The binder covers a mixed surface of a ParE-like toxin domain from a bacterial type II toxin-antitoxin system. The site takes in a short turn and helix near the target's N terminus, part of its sheet, a loop bearing both charged and hydrophobic side chains, and its C-terminal helix and tail. All structures and binding outcomes described here are computed, and none has been measured.

The target sequence is: MTKVTHVTQTPSFKKAVKKLHKNQKSDLDKAVKELIKNPLLGEPKKGDLAFMRVYKFKMIKQLTLLGYCYEDDAVVLELLTFGSHENFYRDAKKLL

The starting minibinder, of 63 residues, is: MSREEFKKIFGRFLSDSDFDILMAAYEAGSLKILRQLYEKYKKEPKLRDKLIAVMLIVEGANE

Structure prediction before any mutation:
Amino acid sequence: MTKVTHVTQTPSFKKAVKKLHKNQKSDLDKAVKELIKNPLLGEPKKGDLAFMRVYKFKMIKQLTLLGYCYEDDAVVLELLTFGSHENFYRDAKKLL
Amino acid sequence: MSREEFKKIFGRFLSDSDFDILMAAYEAGSLKILRQLYEKYKKEPKLRDKLIAVMLIVEGANE
């Protein structure tokens, strides 16, 4: 049984969510609900970034990556960022 | 990104010593050192957010 007891958002995540249309937000909410059920669904990043996981989902018809953290002993899901597959890594500068 | 741009973003949050460490890690592409800075400051949500961004920038550049 997977036990997420707290869901938090970074400031960048909150800012990005405010820009979404209702349809996009609905798809994001569904993805977050799936992660609450099983926070290990995302692939862990490699090496020094392994504290992060990336979950792939469709937002409307666009493949979207959701970056998040989950620590088993903390039971906290922290939502970090999301973006289209093509831009997720190239446009990290925009998070600054 | 320039040192001046980083100073505007991080200067009031980091000691001068830790700011120099950030710049050296960024210039060297060292995710290990950036991770250590992240662990030190991750309790400050806005700074945590910015350090995650720097780590993602460096990861993309190291590809």

The binder engages mainly through its fourth helix, where I52, A53, M55, L56 and I57 form a hydrophobic face flanked by R48, D49 and E59. Its third helix lies against target D48 and F51. Each design is made from, and compared with, the best sequence so far, called the current lead. Mutations always refer to the binder.

Once L56→W is made, the predicted interaction with the target is undermined. L56, in the fourth helix, rests against target M52, whereas the tryptophan variant cannot be placed on the target with confidence. The indole is probably too bulky for the space that leucine fills. The starting sequence remains the current lead.

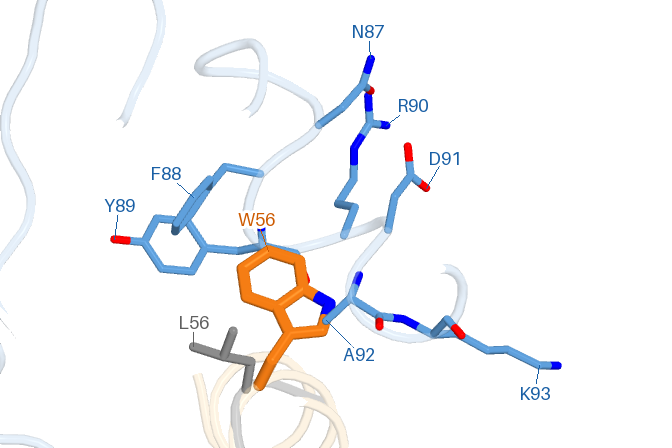
L56→W is overlaid on the earlier pose near target F88, Y89 and A92, with the old side chain gray, the new one orange and target residues blue. Throughout, dashed lines are the polar contacts of just the one model drawn; the text goes by what most predictions agree on, which may be fewer bonds.

According to the prediction, the P45→F + R48→K design binds about as well as the current lead. Binder P45 only grazes target P11, and phenylalanine finds no lasting partner. Lysine at 48 keeps the salt bridge to target E78, suggesting that either positive side chain can serve there. Neither mutation is retained.

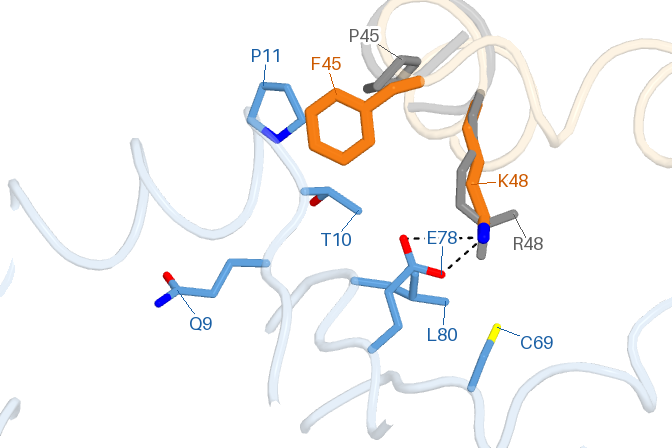
P45→F + R48→K is shown with target P11, E78 and L80.

The pair I9→Y + Y38→L seems to hurt predicted binding severely. In the current lead, I9 of the first helix touches target L96 and Y38 of the third lies against target F51. The variant yields no reliable complex and is dropped. Tyrosine at 9 may crowd the target's tail, but the two effects cannot be separated.

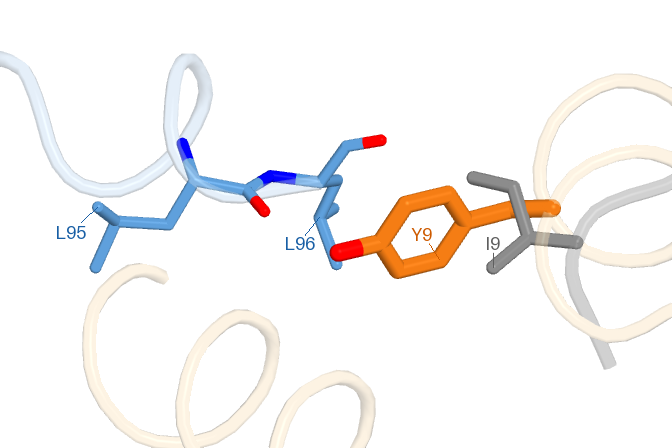
I9→Y is overlaid on the earlier pose beside target L95 and L96.

When E59→D is introduced into the current lead, modelled binding holds roughly steady. Aspartate, late in the fourth helix, still pairs with target K45 and touches target L49, so the negative charge appears to matter more than the length of the side chain. E59 stays in place.

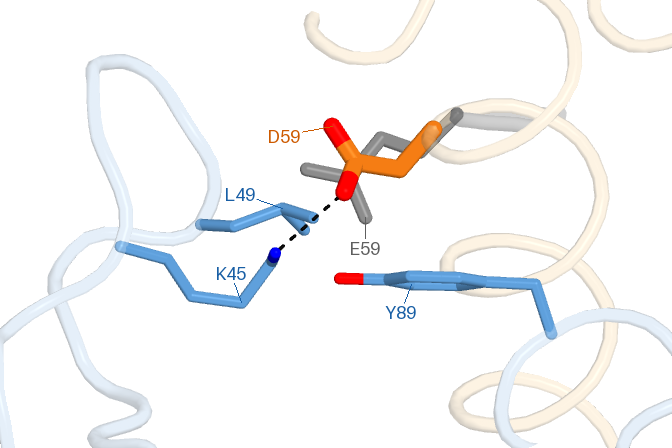
E59→D is shown with target K45, L49 and Y89.

If we introduce E63→Q, we see tighter predicted binding. Neither residue at the binder's C terminus holds a stable contact with the target, although binder V54 now reaches target L96. Removing a negative charge may help indirectly, but the local contacts do not explain the gain. This design becomes the current lead.

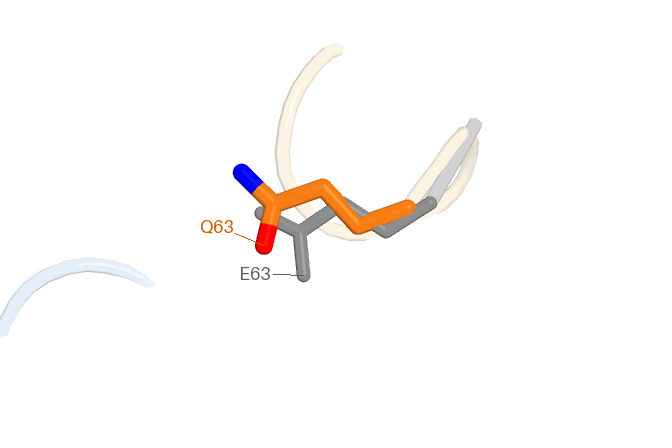
E63→Q is shown with no target residue near enough to be drawn.

Following R35→M + I57→M + E59→R, the binder is expected to bind far more weakly, and no dependable binding mode emerges. Binder R35 had donated a hydrogen bond to the backbone of target D48, I57 had lain against target A92, K93 and L96, and E59 had paired with target K45. A methionine side chain cannot replace that hydrogen bond, and arginine at 59 would face a like charge. Both are plausible causes, though neither is isolated, and the set is discarded.

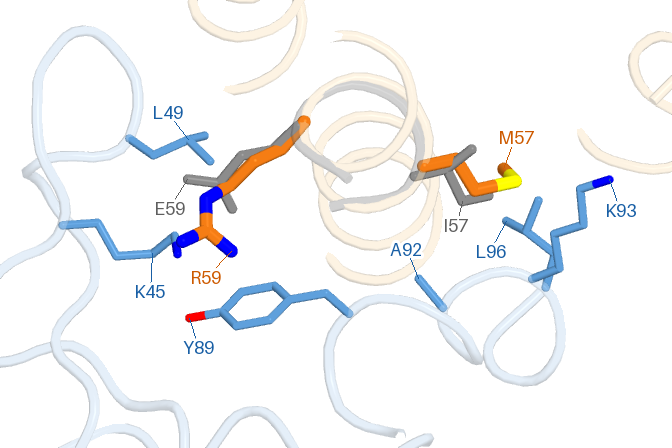
I57→M + E59→R is overlaid on the earlier pose near target K45, Y89, K93 and L96.

Once L31→R + V54→L is made, the computed interaction is greatly weakened. Binder residue 31, in the third helix, shifts from target D48 to L49, and the larger residue at 54 scarcely reaches target L96. Binder K32 loses its backbone hydrogen bond to target D48, and binder D49 its packing against target S12, although Q63 now meets target Y89. Such scattered changes suggest that the binder sits differently. The current lead stands.

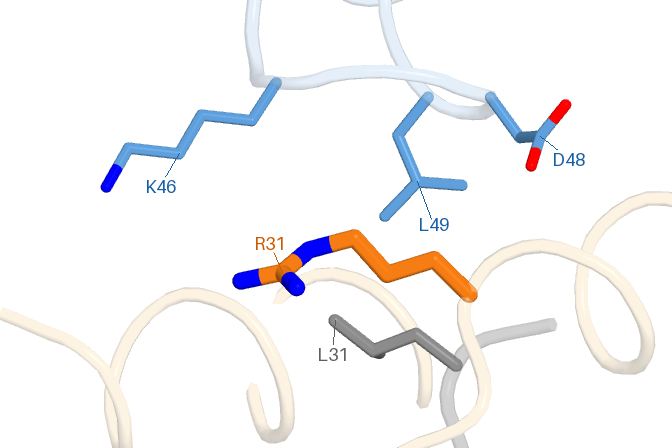
L31→R is shown with target K46, D48 and L49.

According to the prediction, the M1→V + A53→L design binds better than the current lead, which it replaces. Valine at the N terminus touches target L96 as methionine did. At 53, alanine reached only target L95 and L96, while leucine adds target S12 and A92; binder L56 also gains target F88. Fuller hydrophobic packing at 53 is a reasonable explanation, although neither mutation is tested alone.

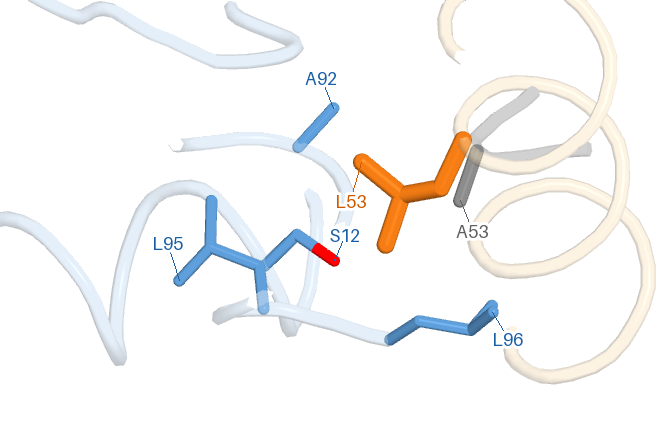
A53→L is shown among target S12, A92, L95 and L96.

The mutation D49→R appears very damaging to predicted binding and is not kept. D49, early in the fourth helix, hydrogen-bonds to both the side chain and backbone of target S12. Arginine still touches target T10 and P11 but forms neither bond, and binder K50 lets go of target L95 and L96. A carboxylate suits the exposed amide groups at the start of a helix, which probably explains why a long cation cannot substitute.

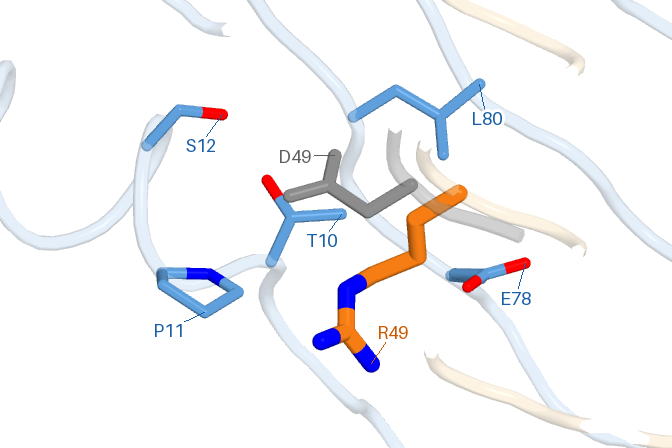
D49→R is shown with target T10, P11 and S12.

When V1→M + Y41→H + I57→M is introduced, predicted binding improves, and all three mutations pass into the current lead. The restored M1 touches target K93 as well as L96. M57 reaches target A92, K93 and L96, where I57 in the preceding lead met only the first two. Binder residue 41 has no persistent contact in either form. Flexible methionines may fit the target's C-terminal end more closely, but the credit belongs to the set.

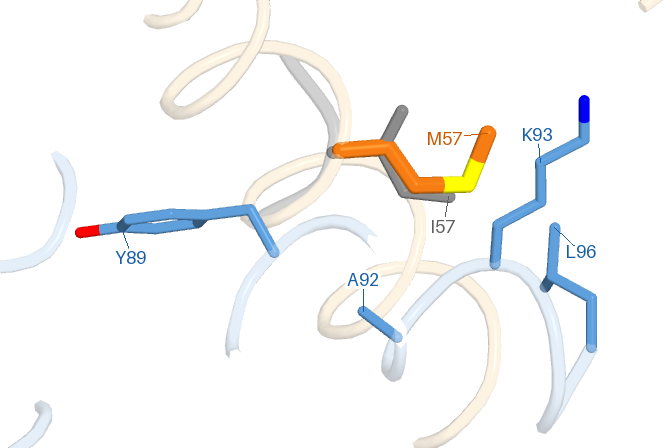
I57→M is shown with target Y89, A92, K93 and L96.

If we introduce L31→I + M55→Y + M57→E, we see much looser computed binding and no trustworthy complex. Beforehand, L31 touches target D48, M55 lies on target L49 and F51, and M57 covers the target's C-terminal end. Glutamate would bring a charge into largely nonpolar packing, and tyrosine may be too large beside the loop. Either could contribute, and the design is set aside.

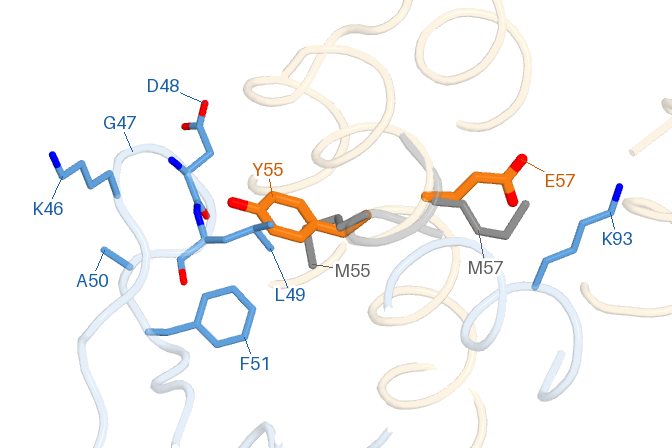
M55→Y + M57→E is overlaid on the earlier pose near target L49, F51 and K93.

Following D49→A, the binder is predicted to bind much more weakly. In the current lead the aspartate hydrogen-bonds to target T10 and S12, whereas alanine only brushes that stretch. The salt bridge from binder R48 to target E78 also disappears. Since a small residue fares badly here just as a large one does, the lost hydrogen bonds are a likelier cause than crowding. D49 is retained.

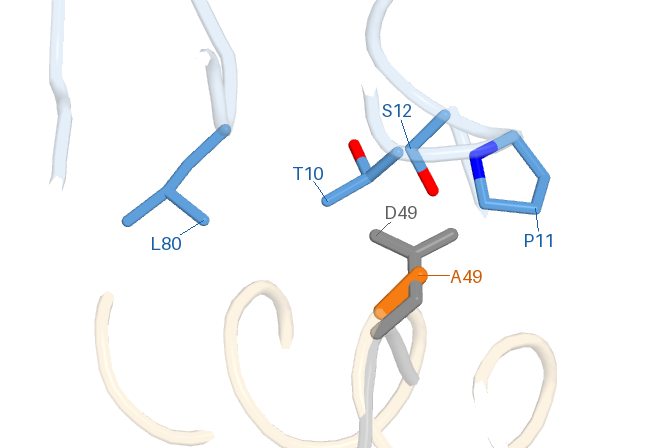
D49→A is shown with target T10, P11, S12 and L80.

The mutation M55→I seems to reduce modelled binding sharply and is rejected. Methionine spans target L49 and F51, while isoleucine reaches only L49. Contacts along the third helix rearrange, and binder K32 loses its backbone hydrogen bond to target D48. Hydrophobicity alone appears insufficient at 55, where a long, unbranched side chain probably fits best.

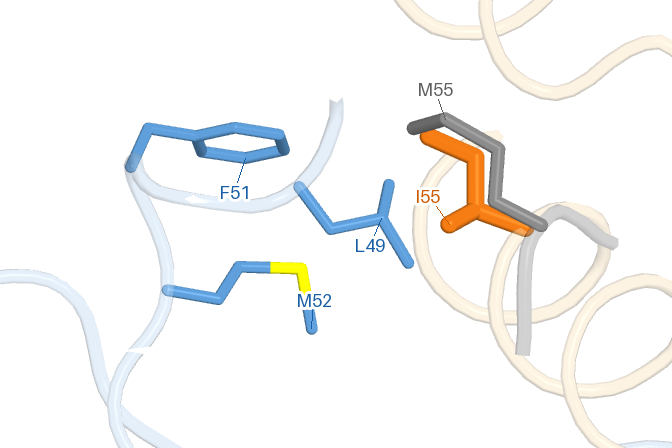
M55→I is shown with target L49, F51 and M52.

Once Y38→V + Q63→M is made, the predicted interaction is largely preserved. Valine gives up the tyrosine's contact with target F51, while methionine settles against target Y89, which glutamine only skimmed. The loss and gain may offset each other, or both may be minor. The current lead is unchanged.

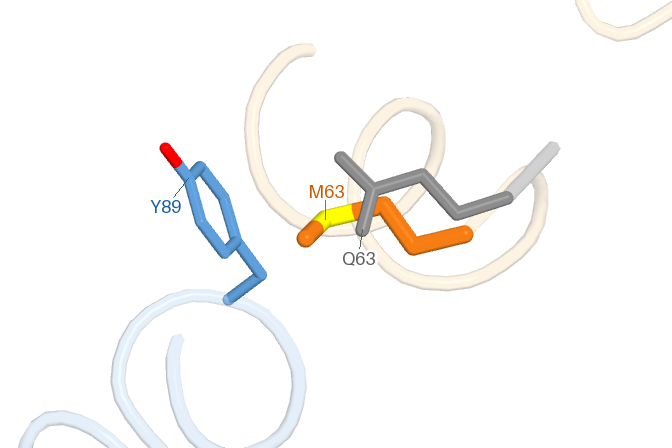
Q63→M is shown beside target Y89.

According to the prediction, the I9→T + L31→F + K50→Q design binds far worse than the current lead. Threonine loses the isoleucine's hold on target L96, residue 31 moves from target D48 to L49, and glutamine touches target L96 as lysine did. Binder L53 and L56 also lose target S12 and F88, respectively. Changes at the rim may thus loosen the central packing, though no single mutation can be blamed. None is kept.

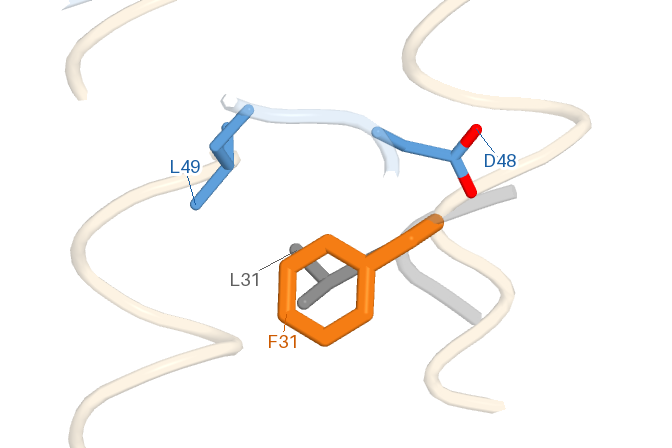
L31→F is shown with target D48 and L49.

The combination K32→R + Y38→I + R48→Y seems to cost a great deal of predicted binding, leaving no credible placement, and is not adopted. K32 had made a backbone hydrogen bond with target D48, Y38 had touched target F51, and R48 had paired with target E78. Tyrosine cannot maintain that salt bridge as lysine does, making position 48 a reasonable but unproven suspect.

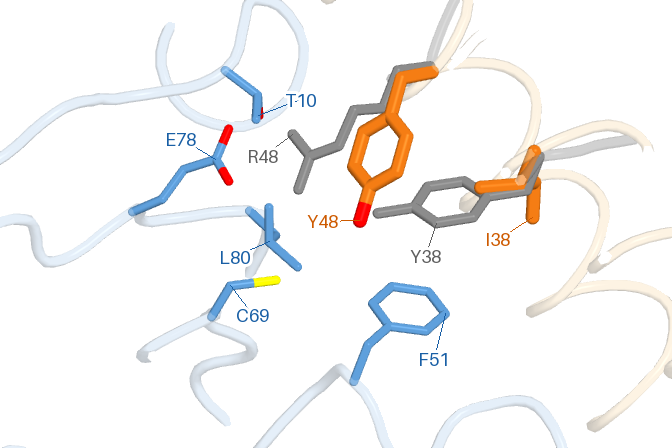
Y38→I + R48→Y is overlaid on the earlier pose near target F51, E78 and L80.

The best design overall carries Y41→H + A53→L + I57→M + E63→Q, with position 1 back at methionine. It is predicted to bind far better than the starting sequence, and its interface is modelled with confidence.

Its sequence is: MSREEFKKIFGRFLSDSDFDILMAAYEAGSLKILRQLYEKHKKEPKLRDKLILVMLMVEGANQ

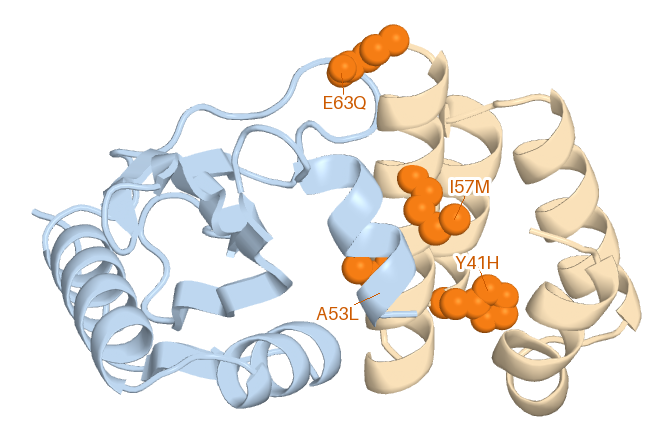
The final complex shows the target in pale blue and the binder in pale orange, with side chains that differ from the start as orange spheres.

Against this target, the predictions favor a closely fitted hydrophobic helix with polar anchors at both ends. The clearest preferences, each supported by single mutations, are aspartate at binder position 49, hydrogen-bonded to target T10 and S12; methionine at 55, spanning target L49 and F51; and leucine over tryptophan at 56. Leucine at 53 and methionine at 57 suit the patch around target A92 and L96, although the evidence for both comes from combined mutations.

Around this core, the predictions favor a positive residue at binder position 48 opposite target E78, a negative one at 59 opposite target K45, and intact hydrogen bonds from the third helix to target D48. Binder position 63 does better as glutamine than as glutamate. The changes to avoid are loss of the carboxylate at 49, β-branching at 55 and a bulky ring at 56. Less certainly, the same holds for a charge at 57 and for replacing binder I9 or L31, since these occur only in combinations predicted to bind far more weakly.